# Antibody Fv variants against a DUF3509 domain-containing protein

The target is a DUF3509 domain-containing protein from Pseudomonadaceae.

Target sequence: MENPFKRISDVFQPDYNVNFCIEKPDGTILLTLTDAAGVAVKRFISASQWRDQQQLEQLITSLHYCLAIERGRELPRDSIAV

Starting Fv, with each chain numbered sequentially: VH: QVQLQESGPGLVKPSETLSLTCTVSGFSISSRSSHWVRQAPGKGLEWLGVISGSGNTYYNTPFTSRLTISVDTSKNQFSLKLSSVTAADTAVYYCARILSQVFDHWGQGTLVTVSS VL: EIVLTQSPDFQSVTPKEKVTITCRASQSVGIELHWYQQKPDQSPKLLIKHADELESGIPSRFSGSGSGTDFTLTINSLEAEDAATYYCQQTFNGPFTFGQGTKLEIK

Co-folded model of the target and the binder:
């Protein structure tokens, strides 16, 4: 499995500052995506979400949806189809 | 103190357009996404859609052809229009705010009855 | 879209008993699963957020657990005022969806 945090960073870094904070000893991570307008998303990521490739890709799709709503951007076609 | 309040006609004729307004106080609707949820009598909760502070919308699949959500930031209000209504659209309609991915504040709800 | 299935649909319960309600998601929602209480003629009230985090002002007899696809709401010692319908809800992906509800009644 590719480094999950690198995968998330590669997807979002062109448009956002990507920050990961260790939230709990059980592997829960707080993801914060920030742009010039401020914090766009804060999301708790469980250990199972970043350890499993299928769940990781579902998380990325979910983040695209949430960012589109938060910033008033059009949804990507593939996130709408999901 | 955060408050949301639905308003609009409680009776709508079949085939006409249901129109509701949510008036918001205690926060700016331009800073949060604003949501509509409904509940048919004796039934569960159904998420209808959302509008962002900038006016971008996303509607639940069954409503994509009939639902319009709009925002008026100068009045701190957002609204719902549901066209071509039938008896199946009879429900209590709630407006709600999302914060940190949860609906932390809801309006009191308003019953809209679709009847001849 | 993500379907949430609650169990049971209805339960009649004696006061002071422990009540367990489950919610199963059709695909993983991580911890973006929330619980609401709705009493008759009232709007929903947030109980549990992010699977296990108790909302401020909610009695400690309520607790939540789970991640991924399987979630549980527990009421450790049922009070008469807990007679209500309970909904799970996911905000992991759009469209946001609710479980069908679990109605609790007091015997």
């Amino acid at each position: 499995m590719e480094n999950p945090f690198k995968r998330i960073s590669d997807v979002f870094q062109p448009d956002y500052n990507v920050n990961f904070c260790i939230e709990k000893p059980d592997g829960t991570i707080l993801l914060t995506l920030t742009d010039a307008a401020g914090v766009a998303v804060k999301r708790f990521i469980s250990a199972s979400q970043w350890r499993d490739q299928q769940q990781l890709e579902q998380l990325i799709t979910s983040l695209h949806y949430c960012l589109a709503i938060e910033r008033g951007r059009e949804l990507p076609r593939d996130s709408i189809a999901v | 103190q955060v408050q949301l309040q639905e308003s609009g006609p409680g009776l709508v004729k079949p085939s006409e357009t249901l129109s509701l307004t949510c008036t918001v106080s205690g926060f700016s609707i331009s800073s949060r996404s604003s949501h509509w949820v409904r509940q048919a009598p004796g039934k569960g909760l159904e998420w209808l859609g959302v509008i962002s502070g900038s006016g971008n919308t996303y509607y639940n699949t069954p409503f994509t052809s009939r639902l319009t959500i709009s925002v008026d930031t100068s009045k701190n209000q957002f609204s719902l229009k549901l066209s071509s209504v039938t008896a199946a659209d009879t429900a209590v309609y709630y407006c709600a705010r999302i914060l940190s991915q949860v609906f932390d504040h809801w309006g009191q709800g308003t019953l809209v009855t679709v009847s001849s | 879209e993500i379907v949430l299935t609650q169990s049971p649909d209805f339960q009649s319960v004696t006061p002071k008993e422990k009540v367990t309600i489950t919610c199963r998601a059709s695909q993983s929602v991580g911890i973006e699963l929330h619980w609401y209480q709705q009493k008759p003629d009232q709007s929903p009230k947030l109980l549990i957020k992010h699977a296990d985090e108790l909302e401020s002002g909610i009695p400690s007899r309520f607790s939540g657990s789970g991640s991924g696809t399987d979630f549980t709401l527990t009421i450790n010692s049922l009070e008469a005022e807990d007679a209500a319908t309970y909904y799970c809800q996911q905000t992991f992906n759009g469209p946001f969806t609710f479980g069908q509800g679990t109605k609790l009644e007091i015997k």

All structures and binding changes are computed predictions, not laboratory measurements.

## Round 1: light F92->L

The starting design is the first template. Light F92, in CDR-L3, trades its aromatic ring for a branched aliphatic side chain; its partners are unknown because the template has no reliable pose on the target. Taken alone, the variant is predicted to bind less tightly than the template. Its pose is also uncertain, so no contact explains the loss.

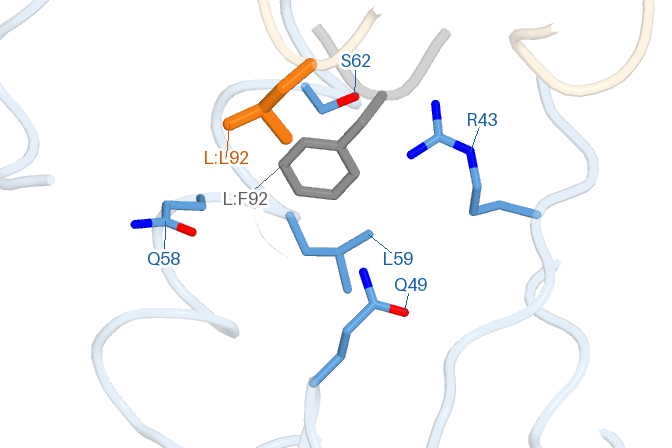
Light F92->L with target R43, Q49 and S62, showing the old side chain in gray, the new one in orange and target residues in blue. Here and below, any dashes link polar atoms that lie close in one sampled model; the discussion ignores those that don't recur across predictions.

## Round 2: heavy S33->D/S52->M/S54->R

Three serines in CDR-H1 and CDR-H2, none with assignable contacts, become an acid, a long hydrophobic residue and a base. The combination is expected to impair binding. No dependable pose emerges, and the three effects cannot be separated.

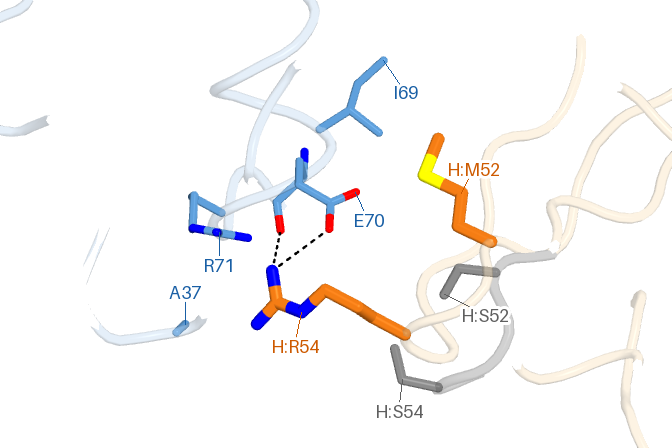
Heavy S52->M/S54->R with target I69, E70 and R71, the old binder superposed on the new pose.

## Round 3: light G30->V

Light G30, in CDR-L1 and without known partners, acquires a β-branched side chain. The predicted verdict is a loss. Valine restricts the backbone more than glycine does, which may matter, but the complex is too uncertain to tell.

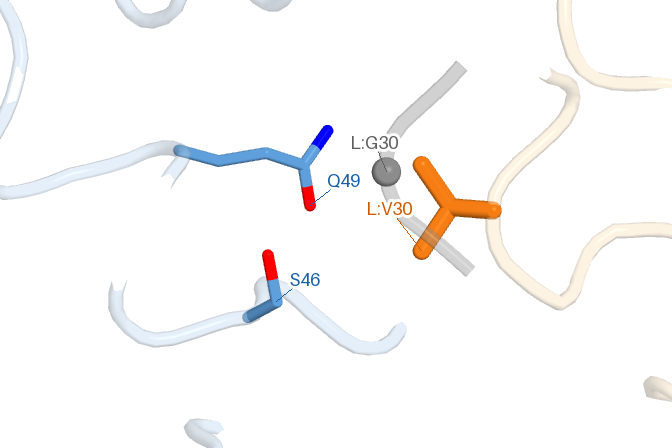
Light G30->V with target S46 and Q49.

## Round 4: light G94->K

A long, positively charged lysine replaces light G94 in CDR-L3, whose contacts are likewise undefined. This variant is modelled as a weaker binder than the template. Its placement remains unresolved and offers no explanation.

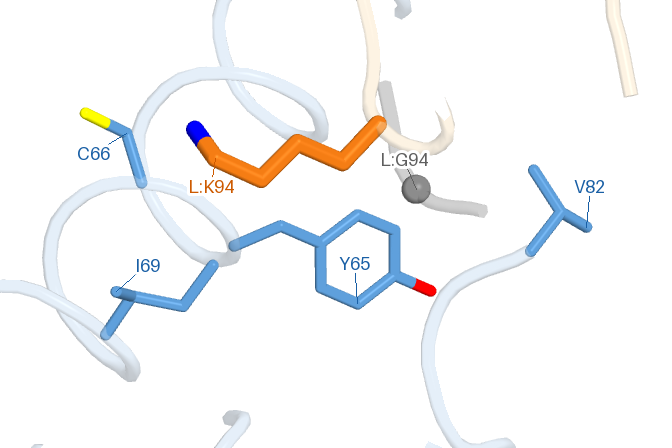
Light G94->K with target Y65, C66 and I69.

## Round 5: light G30->Q/E32->W

Two CDR-L1 residues with no established partners become larger, and one loses its negative charge. According to the prediction, the pair makes the binder worse at holding the target. There is no trustworthy interface to inspect, and neither change can be singled out.

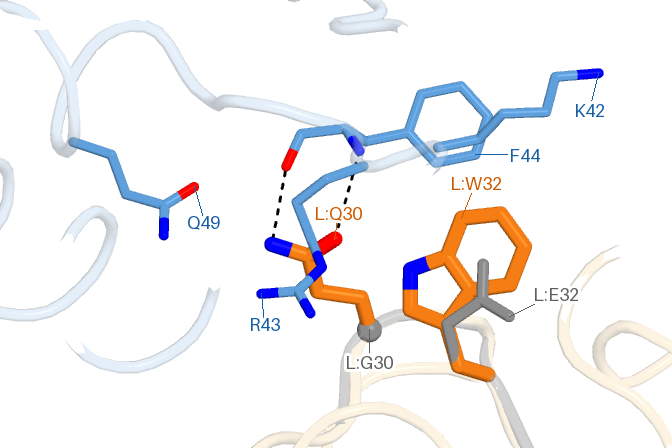
Light G30->Q/E32->W with target K42, R43 and F44, the old binder superposed on the new pose.

## Round 6: heavy N56->S/heavy V102->A/light A51->I

Side chains shrink in CDR-H2 and CDR-H3, while one grows in CDR-L2; the original contacts are unknown. With these changes in place, predicted binding falls. The Fv still does not settle on a site, leaving the cause open.

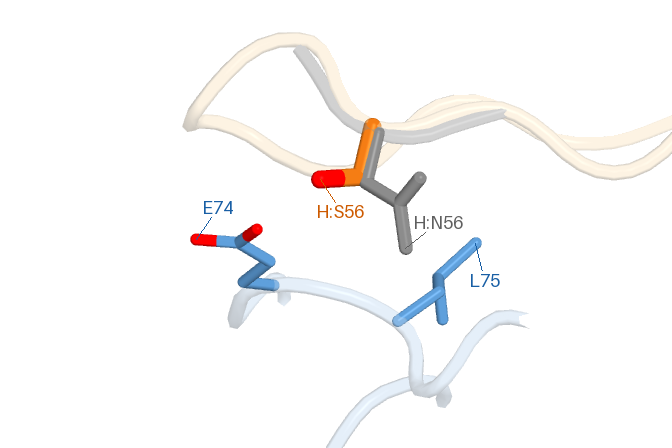
Heavy N56->S with target E74 and L75, the old binder superposed on the new pose.

## Round 7: heavy S52->Y

Heavy S52, with no defined partner, becomes a bulky tyrosine. Taken alone, the variant is predicted to bind about as tightly as the template. The ring appears tolerated, although the pose stays unreliable. The starting design remains the template.

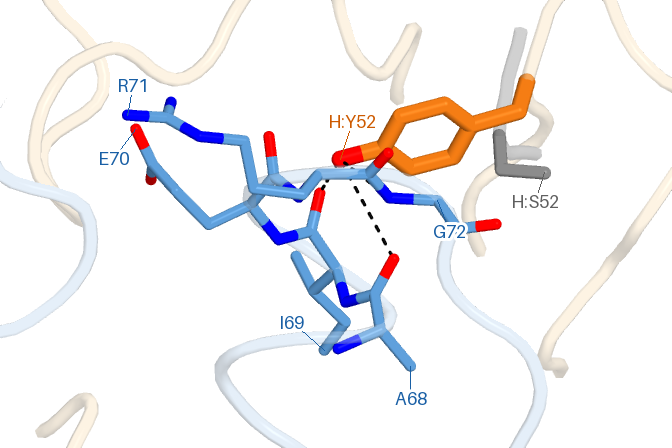
Heavy S52->Y with target I69, R71 and G72, the old binder superposed on the new pose.

## Round 8: heavy L99->R/heavy S100->V/light F92->Y

CDR-H3 receives an arginine and a valine, and the ring of light F92 gains a hydroxyl. None of the old residues has assignable contacts. The combination is expected to improve binding and becomes the template.

The Fv now adopts a well-defined pose. Light Y92 rests against target R43 and S62, hydrogen-bonds to target Q49, and makes a backbone hydrogen bond to R43. Heavy V100 lies against target V39 and K42, with a backbone hydrogen bond to target E70, which heavy R99 only grazes. The tyrosine and valine look the likelier contributors, but no variant isolates them.

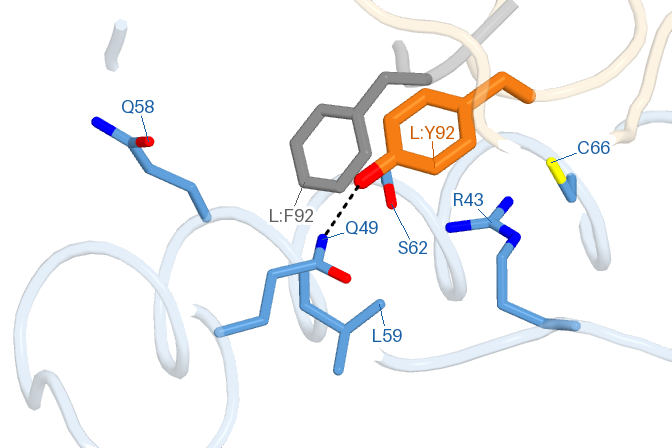
Light F92->Y with target R43, Q49 and S62.

## Round 9: light E53->W

Light E53, in CDR-L2, forms a salt bridge with target K42 and is replaced by tryptophan. The predicted verdict is neutral. The indole leans on target F44, so a hydrophobic contact plausibly compensates for the lost charge pair. The template keeps its glutamate.

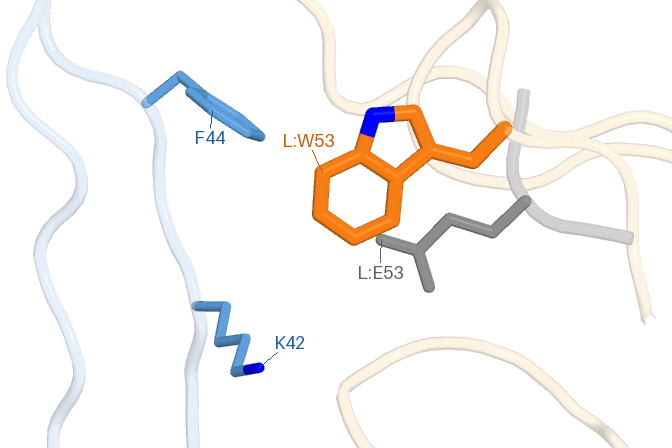
Light E53->W with target K42 and F44.

## Round 10: heavy I98->H

Histidine replaces heavy I98, a CDR-H3 residue lying against target E70. This variant is modelled as a stronger binder than the template and is carried forward. Heavy H98 contacts target I69 and E70 and hydrogen-bonds to the latter, while light F96 gains contact with target Y65. A hydrogen-bond donor probably suits the glutamate better than a pure hydrocarbon does.

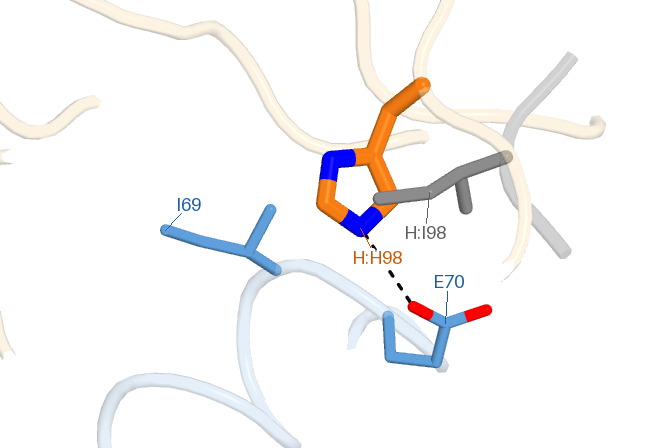
Heavy I98->H with target I69 and E70.

## Round 11: light I31->L/Y92->R/N93->L

In the template, light I31 touches target F44, light Y92 engages target R43 and Q49, and light N93 rests on target S62. According to the prediction, replacing all three makes the binder far worse at holding the target. The defined pose is lost. An arginine beside target R43 could be repelled, although either leucine may also contribute.

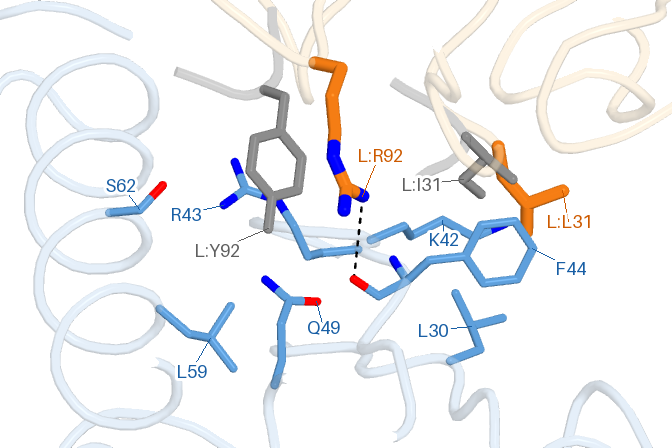
Light I31->L/Y92->R with target R43, F44, Q49 and S62.

## Round 12: light G30->V

This change recurs in the current template, where light G30 just brushes target F44. With valine in place, predicted binding falls sharply. Light V30 sits against target F44, but light F96 loses its contact with target Y65. As valine also fares poorly in round 3, the loop may depend on the small size or flexibility of glycine.

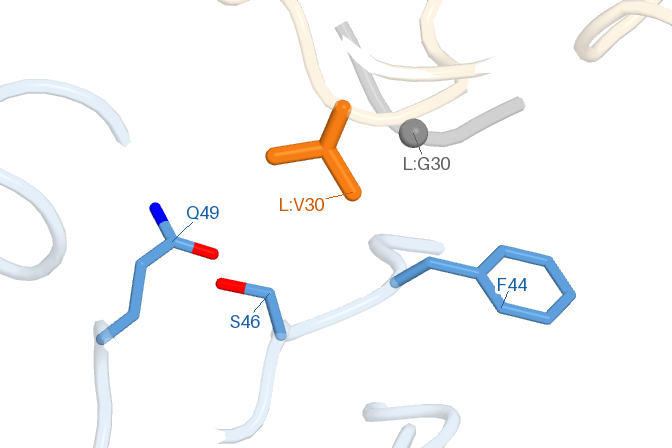
Light G30->V with target F44, S46 and Q49.

## Round 13: light T91->S/F96->L

Two CDR-L3 side chains shrink. Light T91 makes marginal contact with target R43 and C66, and light F96 lies on the target helix at Y65 and I69. Taken together, the changes are predicted to make binding far tighter, and both enter the template.

Light S91 keeps the same marginal contacts, and light L96 touches only target I69. Heavy N56 now contacts target G72 and hydrogen-bonds to its backbone, a bond that heavy S54 gives up. Heavy V100 regains contact with target V39, while heavy S33 and Y58 lose packing against target I69 and A68, respectively. Smaller side chains may let the Fv seat itself better, but the two changes are not tested apart.

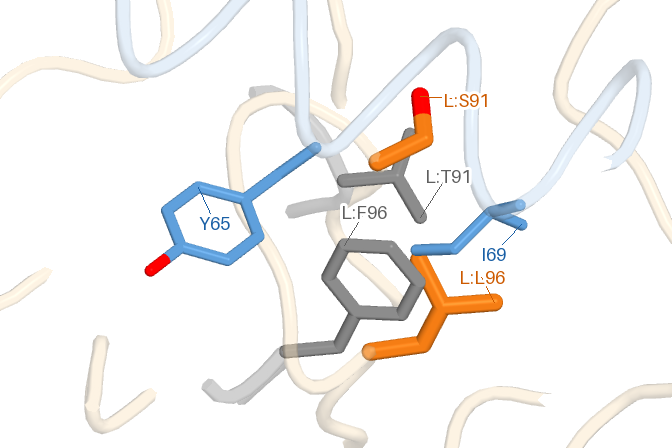
Light T91->S/F96->L with target Y65 and I69.

## Round 14: heavy S33->N/light L96->K

Heavy S33 hydrogen-bonds to the backbone of target I69 and touches target E70, while light L96 rests on I69. The predicted verdict on asparagine and lysine here is a large loss.

Heavy N33 reaches one residue further along the target, bonding to the E70 backbone and touching R71. Light K96 still meets target I69. Heavy S52 and H98 gain packing, whereas heavy N56 and light N93 lose it. A charge against isoleucine is probably costly, though the shifted hydrogen bond may matter too.

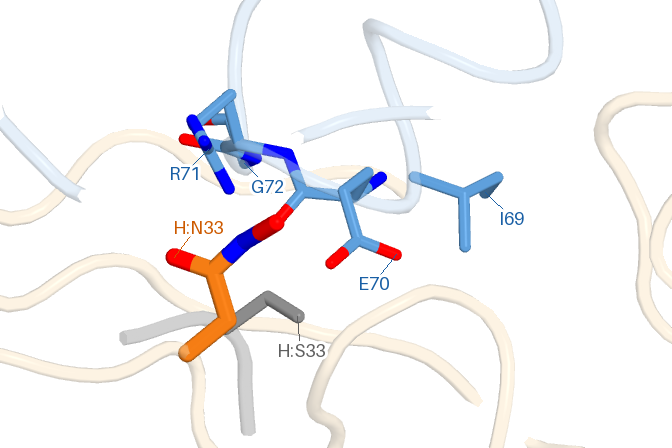
Heavy S33->N with target I69, E70 and R71.

## Round 15: heavy S52->T

Heavy S52, which skims target R71 and G72, gains a methyl group. This variant is modelled as a weaker binder than the template. Heavy T52 presses on target G72, and heavy Y58 exchanges target Y65 and I69 for A68. The β-branch may displace that tyrosine from a more favorable patch of the helix.

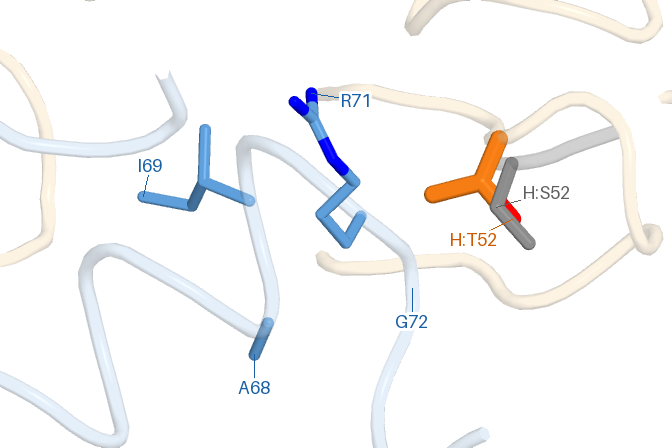
Heavy S52->T with target A68, I69, R71 and G72.

## Round 16: heavy H35->D/heavy S52->R/light S91->A

All three original residues make only glancing contacts: heavy H35 with target I69, heavy S52 with target R71 and G72, and light S91 with target R43 and C66. According to the prediction, the changes make the binder far worse at holding the target.

Heavy D35 has no stable partner, and light A91 behaves like the serine. Heavy R52 hydrogen-bonds to the backbone of target R71 but brings two positive charges together. Heavy S33 and N56 lose their bonds to the target backbone, and heavy Y58 leaves target Y65 for A68. Repulsion is a plausible cause, though not an isolated one.

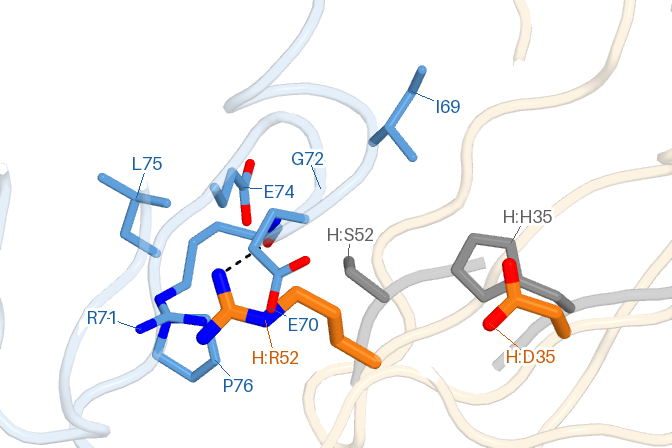
Heavy H35->D/S52->R with target I69, E70, R71 and G72.

## Round 17: heavy H98->N/light Y92->N/light N93->H

Heavy H98 hydrogen-bonds to target E70, light Y92 engages target R43, Q49 and S62, and light N93 also touches S62. With all three replaced, predicted binding falls steeply. The Fv can no longer be placed reliably, perhaps because anchors in both chains are removed at once.

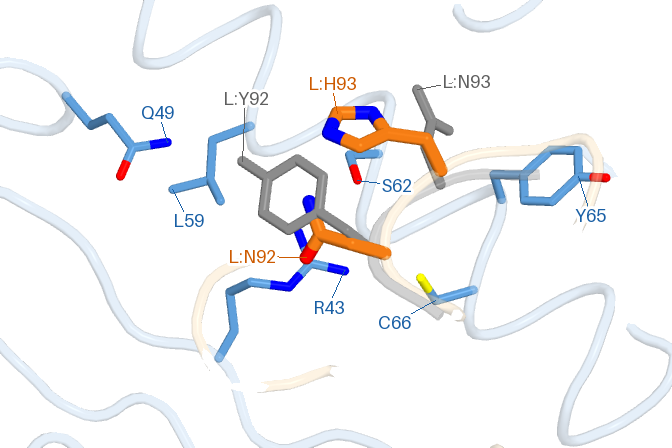
Light Y92->N/N93->H with target R43, Q49 and S62.

## Heavy I98->H/L99->R/S100->V with light T91->S/F92->Y/F96->L

The best design is the round 13 template, which also carries the changes from rounds 8 and 10. It has a well-defined modelled interface and is predicted to bind far better than the start.

Final Fv: VH: QVQLQESGPGLVKPSETLSLTCTVSGFSISSRSSHWVRQAPGKGLEWLGVISGSGNTYYNTPFTSRLTISVDTSKNQFSLKLSSVTAADTAVYYCARHRVQVFDHWGQGTLVTVSS VL: EIVLTQSPDFQSVTPKEKVTITCRASQSVGIELHWYQQKPDQSPKLLIKHADELESGIPSRFSGSGSGTDFTLTINSLEAEDAATYYCQQSYNGPLTFGQGTKLEIK

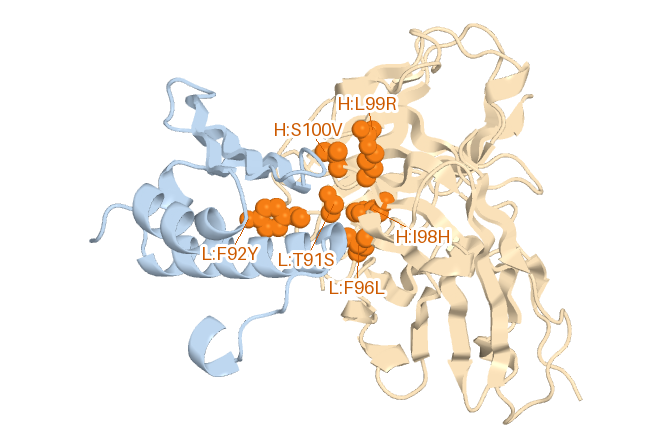
The final complex, with the target in pale blue, the binder in pale orange and side chains that differ from the start as orange spheres.

The predictions favor a binder that holds both the target strand around K42 to F44 and the helical surface from S62 to E70. Along the strand, light E32 and E53 pair with target R43 and K42, respectively, although tryptophan serves about as well at light 53. Hydrophobic light I31 and heavy V100 cover target F44 and nearby V39, and light H50 rests on target K42. Light Y92 and heavy Q101 bridge strand and helix through packing and hydrogen bonds.

On the helix, the predictions favor hydrophobic side chains around target I69, supplied by light L96, heavy V50 and heavy Y58, and a histidine donor at heavy 98 for target E70. Small polar heavy S33 and N56 bond to the target backbone at I69 and the following loop residue G72. Glycine is preferred at light 30, and serine suits light 91 and heavy 52.

The predictions disfavor β-branching at light 30 and heavy 52, even where it adds a contact, and every variant lacking an aromatic ring at light 92 fares worse. Positive charges beside target R43 or R71, or against target I69, also appear best avoided, although that evidence comes only from combined changes.